The binder covers a largely helical surface of a TIGR02391 family protein from Pseudomonas, where small glycines and alanines lie beside larger hydrophobic side chains and scattered charges. It is a 64-residue minibinder with three helices.

Target: MIFGYIDLAVRFFDSPDLAISTAFRRLEDIVRDRIGVYDKSGSNLFKRAFEGDQSVLHWDDLDRGEQTGKSGLFVAVFLAYRNPRAHREMITDPSEAVREFMLINQLYILEALSIPRVNDVSV

Starting binder: NRVEELFDKFGDALEDFFSERADADDGFPEDMTPEDAREPIDQVFDKVFSDPEDLELLRRFLFQ

Co-folded model of the target and the binder:
Amino acid sequence: MIFGYIDLAVRFFDSPDLAISTAFRRLEDIVRDRIGVYDKSGSNLFKRAFEGDQSVLHWDDLDRGEQTGKSGLFVAVFLAYRNPRAHREMITDPSEAVREFMLINQLYILEALSIPRVNDVSV
Amino acid sequence: NRVEELFDKFGDALEDFFSERADADDGFPEDMTPEDAREPIDQVFDKVFSDPEDLELLRRFLFQ
């Protein structure tokens, strides 16, 4: 399996909407626990985690545009797909479900590659 | 394999597009609408999956 979370792929066969919703929620929980900020959700959470020079997490060996692009990707995907899904309770069209799965899979990869900033600790 | 290749190609294209937009003077607006966010994502999907057989392969992989 090429995805970071095999159990989500298995659930995708049975209930795509549930699997995708669970994947988005699990990602939020993972990031929230990593940065220790429990009063934020959605874009505000990912901005605190990844956006700007004072972010809690970042990616090593990347330039500023790449850092900002990856941070923006989290925000954009949640805005475009997670938030509309929360008010939409209908079965997702299979083509749309494939697209959403690919997007969330990429976010999981990026989350896994991220590391805490060293500049928050005096060494 | 081809499924892994498609995921890698999509991921790379998505990151490249967002990195290029981040380098623009405007960056990413604080008040970006869902439609504003979705449009670049749709463009990447159209570019990477211009061959409909690739999308069908992924659909079969995920929905079998």
């Amino acid at each position: 399996m090429i995805f970071g979370y095999i159990d989500l792929a298995v659930r995708f066969f049975d209930s795509p909407d549930l699997a995708i919703s669970t994947a988005f929620r699990r990602l939020e929980d993972i990031v929230r626990d990593r940065i220790g900020v429990y009063d934020k959700s959605g874009s505000n959470l990912f901005k605190r985690a990844f956006e700007g020079d004072q972010s809690v997490l970042h990616w090593d060996d990347l330039d500023r545009g790449e850092q900002t692009g990856k941070s923006g990707l989290f925000v954009a995907v949640f805005l475009a797909y997670r938030n509309p899904r929360a008010h939409r309770e209908m079965i997702t069209d299979p083509s749309e479900a494939v697209r959403e799965f690919m997007l969330i899979n990429q976010l999981y990869i990026l989350e896994a590659l991220s590391i805490p900033r060293v500049n928050d600790v005096s060494v | 394999n081809r499924v892994e290749e498609l995921f890698d190609k999509f991921g790379d294209a998505l990151e490249d597009f967002f990195s290029e937009r981040a380098d623009a003077d405007d960056g990413f607006p604080e008040d970006m609408t869902p439609e504003d966010a979705r449009e670049p994502i749709d463009q990447v999907f159209d570019k990477v999956f211009s061959d409909p057989e690739d999308l069908e392969l992924l659909r079969r992989f995920l929905f079998q």

Every structure here is a prediction, and every outcome comes from scoring a predicted interface rather than from measurement. Each trial edits the binder and is compared with the incumbent, the best design so far.

Q: Trial 1 makes L14F and F45E. In helix 1, L14 touches target L73 and L103; in helix 2, F45 touches target R99 and L103. How does the design fare?

A: It scores below the incumbent. F14 adds target Q106, but binder E15 loses its hydrogen bond to that residue. E45 forms a salt bridge with target R99. The lost bond or a charge beside hydrophobic L103 could outweigh these gains.

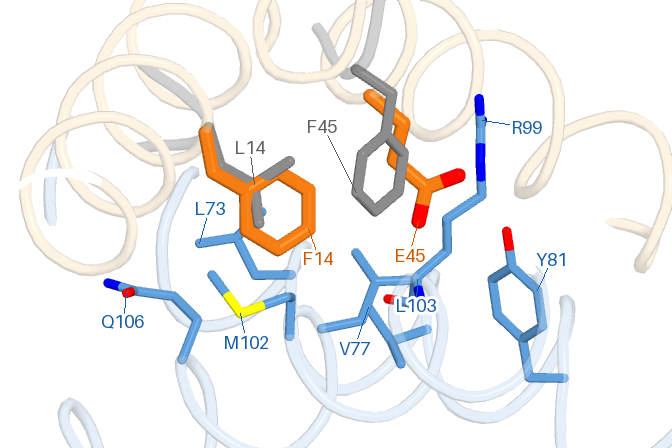
L14F and F45E near target L73, R99, L103 and Q106, with old side chains gray, new ones orange and target residues blue. Dashes in these pictures mark polar contacts in a single prediction; the description keeps to bonds found in a majority of the models.

Q: Trial 2 combines F7M and D46E. F7, in helix 1, meets target I2, F101, M102 and N105, while D46, in helix 2, grazes target R99. What happens?

A: Predicted affinity is essentially unchanged, and the incumbent stays. M7 retains only target F101 and N105, and E46 has no steady partner. Methionine may be hydrophobic enough to stand in for the ring.

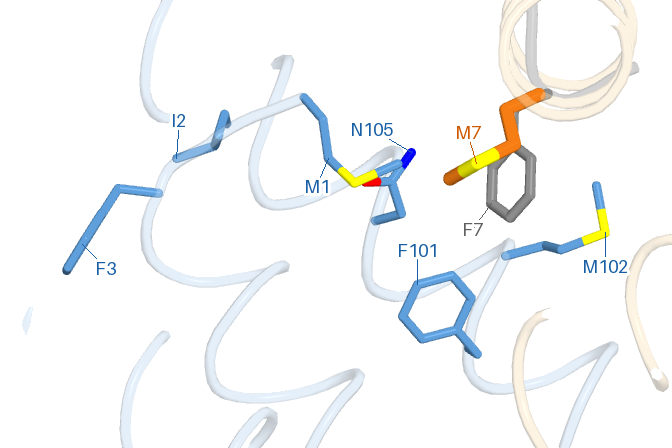
F7M beside target I2, F101, M102 and N105.

Q: In trial 3, the edits are D42S and R59I. D42, in helix 2, brushes target Y81 and R99; R59, in helix 3, brushes target P94 and V98. Does the prediction move?

A: The design is predicted to bind better, and both edits carry forward. S42 remains marginal, while I59 rests on target P94. Binder L55 gains target S95, and binder F45 trades target L103 for V98. Isoleucine plausibly suits the nonpolar proline ring better than arginine, though neither edit is tested alone.

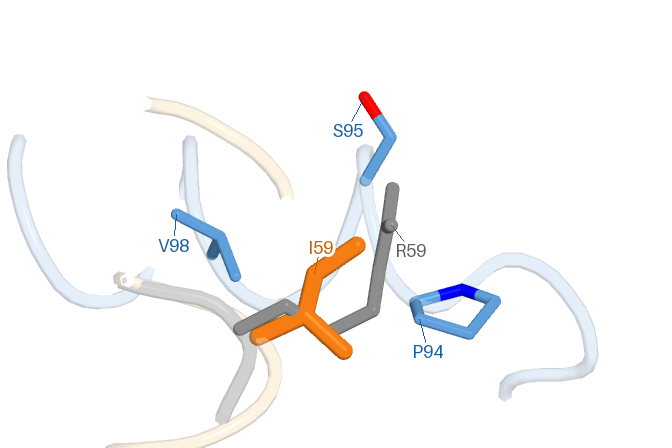
R59I beside target P94, S95 and V98.

Q: Trial 4 brings F18M and A37R. F18, in helix 1, lies across target G69, G72, L73 and A76, and A37, in helix 2, also meets A76. What follows?

A: Predicted affinity decreases. Both positions lose target A76, with R37 reaching target L79 and A80 instead. Binder loop residues F28 and M32 also lose contacts. A flat ring may cover the glycines better, or arginine may crowd the loop.

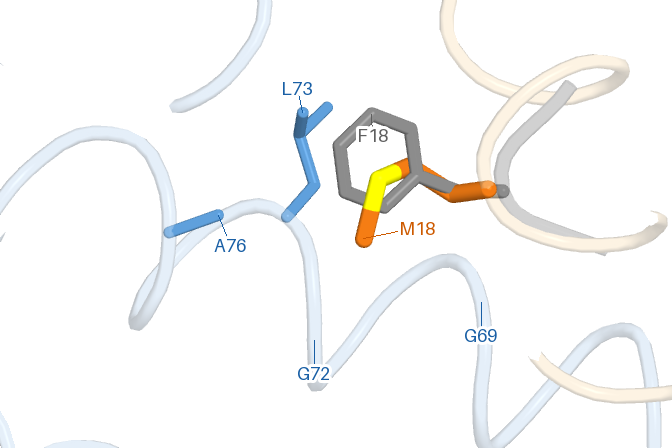
F18M beside target G69, G72, L73 and A76.

Q: What about A37W and I59Y, in trial 5? A37 sits against target A76, and I59 against target P94.

A: By the model, this design is less likely to bind. W37 keeps target A76, but Y59 only skims P94. Binder A22, M32 and L55 lose target G65, L79 and S95, respectively. The added bulk may disturb neighboring contacts.

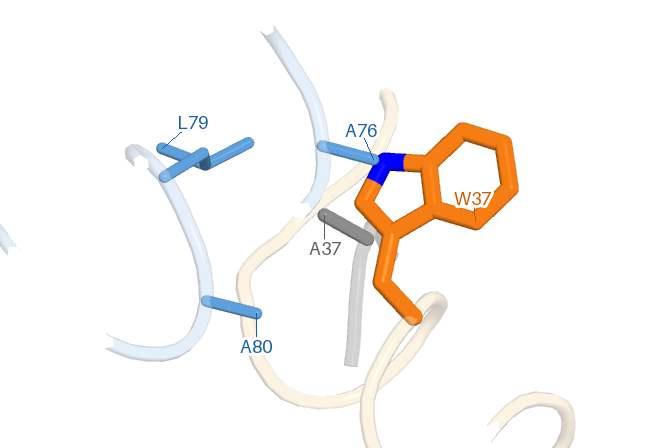
A37W beside target A76, L79 and A80.

Q: Trial 6 pairs R38K with Q64N. R38, in helix 2, touches target Y81 and hydrogen-bonds to the backbone of target A80. Terminal Q64 grazes target F13. How does it compare?

A: It scores level with the incumbent, which stays. K38 lies against target A80 and Y81 without the hydrogen bond, and N64 makes no lasting contact. A long, positive side chain seems sufficient at 38.

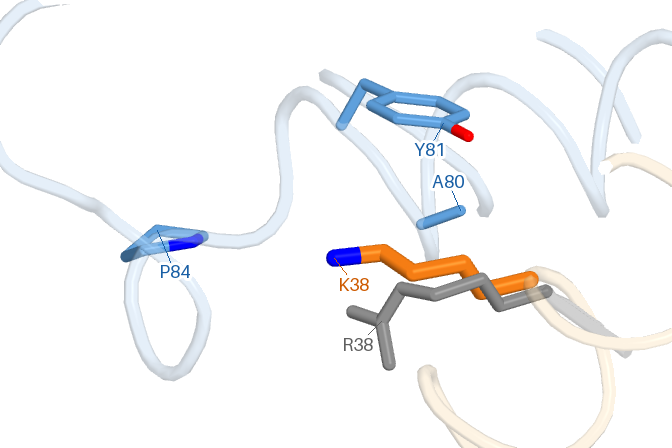
R38K beside target A80, Y81 and P84.

Q: Trial 7 introduces D25Q and L62Y. D25, in helix 1, has no steady target contact; L62, in helix 3, meets target F12, V98 and F101. What is the result?

A: Predicted affinity increases, and both edits enter the incumbent. Q25 also lacks a steady partner, while Y62 exchanges target V98 for F13. Binder R38, I59 and F61 gain target A80, S95 and F13, respectively, though other contacts lapse. Tyrosine may suit this phenylalanine cluster, but removing the charge at 25 could also matter.

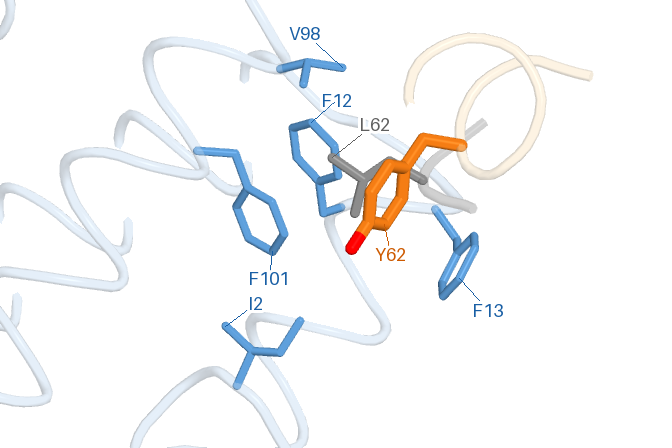
L62Y among target F12, F13, V98 and F101.

Q: Trial 8 makes S19A and Y62L. S19, in helix 1, touches target E66, and Y62 touches target F12, F13 and F101. Where does this leave the design?

A: It is predicted to bind about as well, and the incumbent is retained. A19 keeps target E66, while L62 swaps target F13 for V98. Leucine apparently serves here too, so tyrosine cannot take sole credit for the earlier gain.

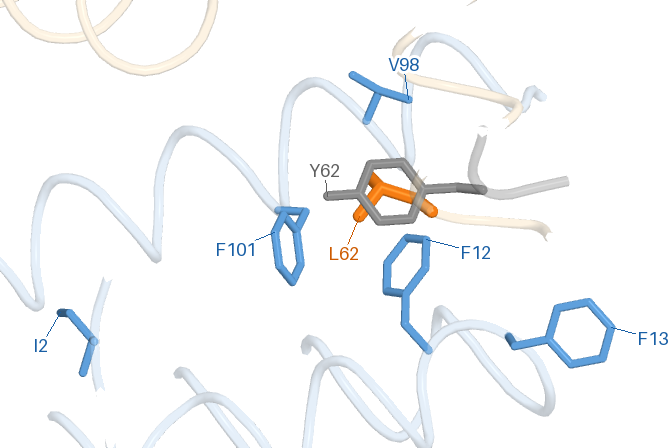
Y62L among target F12, F13, V98 and F101.

Q: In trial 9, S19A accompanies P29D. S19 contacts target E66, while P29, in the loop after helix 1, has no steady target partner. What is the effect?

A: The design scores below the incumbent. A19 holds target E66 and D29 stays unengaged, but binder F28, M32 and R38 lose target T68, A76 and A80, respectively. Since trial 8 tolerates S19A, suspicion falls on P29D: proline's rigidity may position the loop.

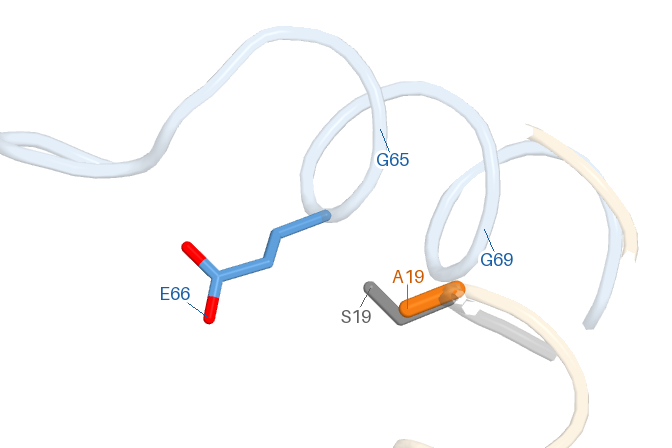
S19A beside target G65, E66 and G69.

Q: Trial 10 joins I59E with Y62L. I59 rests on target P94 and S95, and Y62 on target F12, F13 and F101. How do these edits perform?

A: The model rates the design less likely to bind. E59 touches target P94 and V98 and hydrogen-bonds to the S95 backbone; L62 again trades target F13 for V98. With Y62L tolerated in trial 8, glutamate is the likelier cause, perhaps because shielding its charge from water costs more than the bond returns.

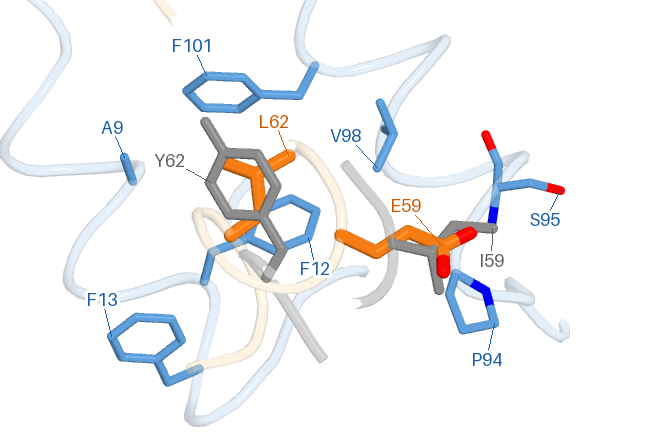
Y62L and I59E near target F12, F13, P94, S95, V98 and F101.

Q: Trial 11 tries S19H and M32F. S19 meets target E66, and M32, in the loop, spans target V75, A76 and L79. What does the model say?

A: Predicted binding is worse. H19 adds target G65, while F32 loses target V75. Binder A22 and F28 gain target G65 and G69, respectively. Flexible methionine may fit better than a rigid ring, but the contacts give no clear explanation.

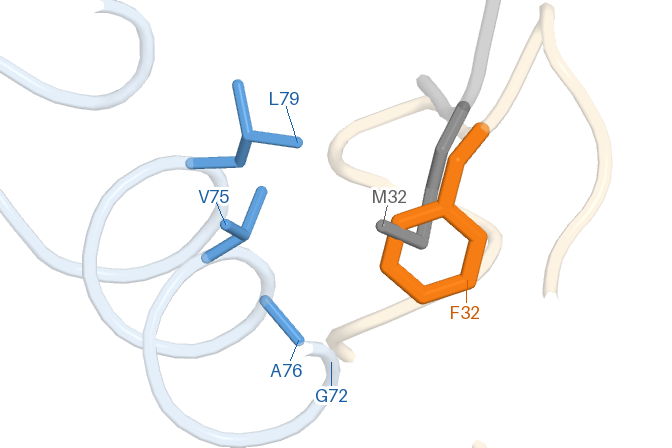
M32F beside target V75, A76 and L79.

Q: For trial 12, consider L14M and F28L. L14 now touches target L73, L103 and Q106; F28, in the loop, covers target T68 and G72. What changes?

A: Predicted affinity decreases sharply. M14 loses target Q106, L28 shifts from target T68 to V75 while keeping G72, and binder I41 loses target A76. Both edits preserve hydrophobicity, so shape probably matters at one or both sites.

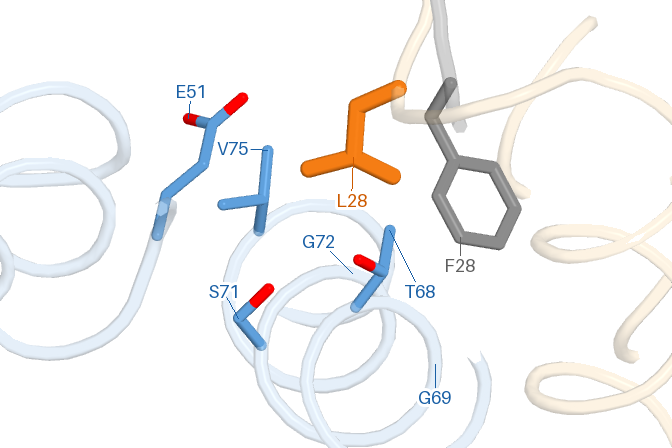
F28L beside target T68, G72 and V75.

Q: Trial 13 makes F10Y and F63L. F10, in helix 1, touches target M102 and L103. F63, in helix 3, nestles among target F12, P16, P94, A97 and V98. How does it score?

A: It scores far below the incumbent. Y10 adds target R99, L63 retains only target P94, and binder L14, S19 and R38 lose contacts. A hydroxyl in a nonpolar patch or the smaller residue at 63 could be responsible; this trial cannot separate them.

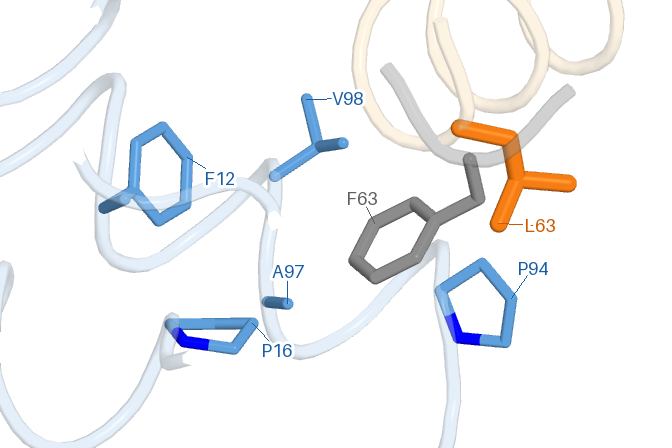
F63L among target F12, P16, P94, A97 and V98.

Q: Trial 14 combines G11I and F45V. G11, in helix 1, grazes target Q106, while F45 lies against target R99 and L103. What is predicted?

A: The design is much less likely to bind, by the model. Its placement is too uncertain to assign contacts. Isoleucine might clash where glycine leaves room, or valine might leave a gap; both also suit helices only modestly.

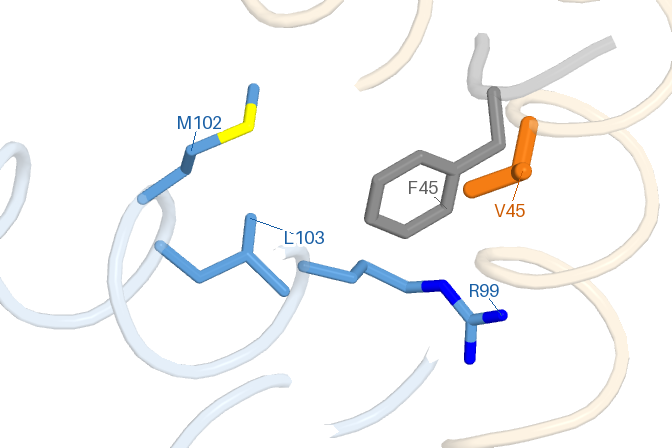
F45V beside target R99, M102 and L103.

Q: In trial 15, F10L accompanies F63L. F10 meets target M102 and L103, and F63 meets target F12, P16, P94, A97 and V98. What comes of this pair?

A: Predicted affinity holds roughly steady, and the incumbent remains. L10 keeps target M102, and L63 keeps all its partners except target A97. Binder S19 gains a hydrogen bond to the target E66 backbone, and binder R38 a salt bridge with target E96. Leucine can evidently serve at 63, pointing to the hydroxyl of Y10 as the likelier problem in trial 13.

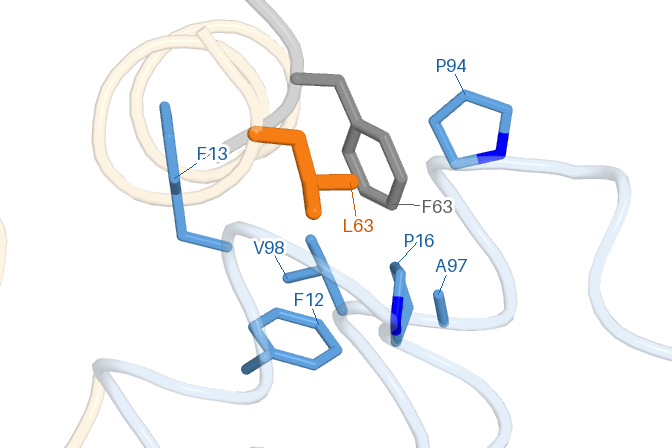
F63L beside target F12, F13, P16, P94, A97 and V98.

Q: Trial 16 pairs F28K with F49V. F28 covers target T68 and G72, and F49, in helix 2, touches target M102. How does the design respond?

A: It is predicted to bind worse. K28 only brushes target T68, and V49 has no stable contact. The backbone of binder G27 gains a hydrogen bond to target T68, which apparently cannot offset losing the rings.

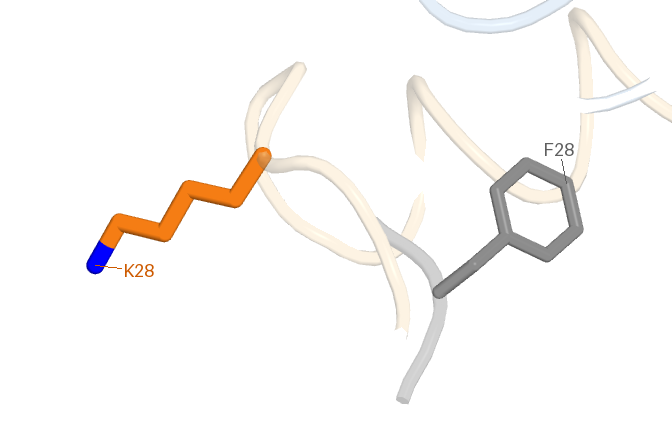
F28K, with the old binder laid onto the new pose and no target residue close enough to draw.

Q: Trial 17 makes S19A and R38K. S19 touches target E66, and R38 touches target A80 and Y81. What is the outcome?

A: The design scores about the same as the incumbent, which stays. A19 and K38 keep those partners, suggesting that neither serine's hydroxyl nor arginine's particular charged group is essential.

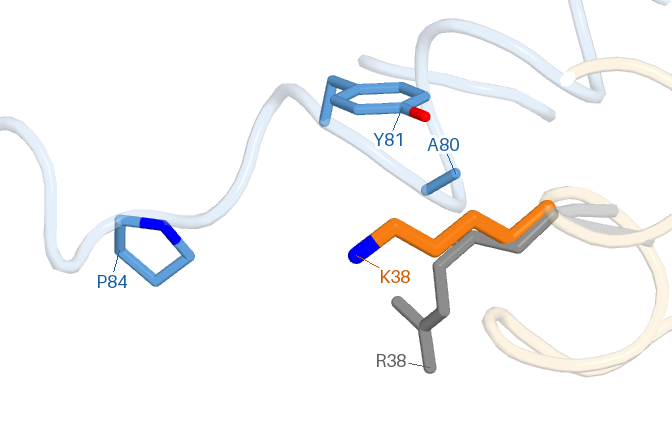
R38K next to target A80, Y81 and P84.

The overall best is the trial 7 design, carrying D25Q, D42S, R59I and L62Y. It is predicted to bind far better than the starting binder, with a confidently modelled interface.

Final binder: NRVEELFDKFGDALEDFFSERADAQDGFPEDMTPEDAREPISQVFDKVFSDPEDLELLIRFYFQ

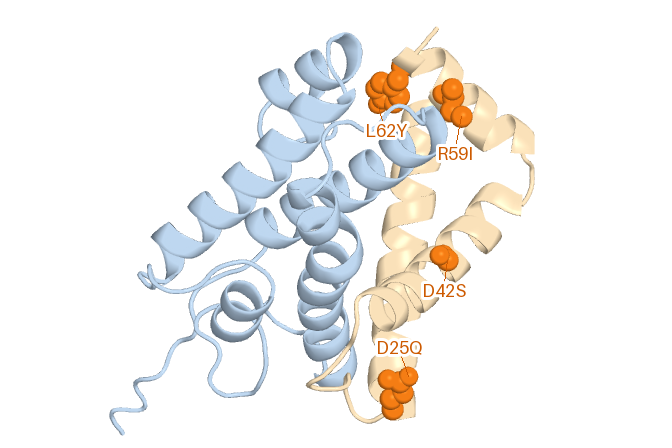
The final complex, with the target pale blue, the binder pale orange and side chains that differ from the start as orange spheres.

The predictions favor broad hydrophobic coverage with closely fitting shapes, although paired edits leave individual roles uncertain. Binder F18, F28 and M32 cover the target helix from T68 to L79, apparently helped by a rigid P29 and a small A37. Binder L14, I41, F45 and F49 supply nonpolar bulk around target L73, M102 and L103, while binder E15 pairs with target K70 and Q106. In helix 3, isoleucine is favored at 59 against target P94.

There is latitude elsewhere in the binder: phenylalanine or methionine at 7, serine or alanine at 19, arginine or lysine at 38, tyrosine or leucine at 62, and phenylalanines or leucines together at 10 and 63. The predictions argue against tyrosine at 10, bulk at 11 or 37, charge at 45 or 59, and replacing the rings at 18, 28, 45 or 49. A new salt bridge or hydrogen bond does not reliably repay the loss of a well-fitting hydrophobic side chain.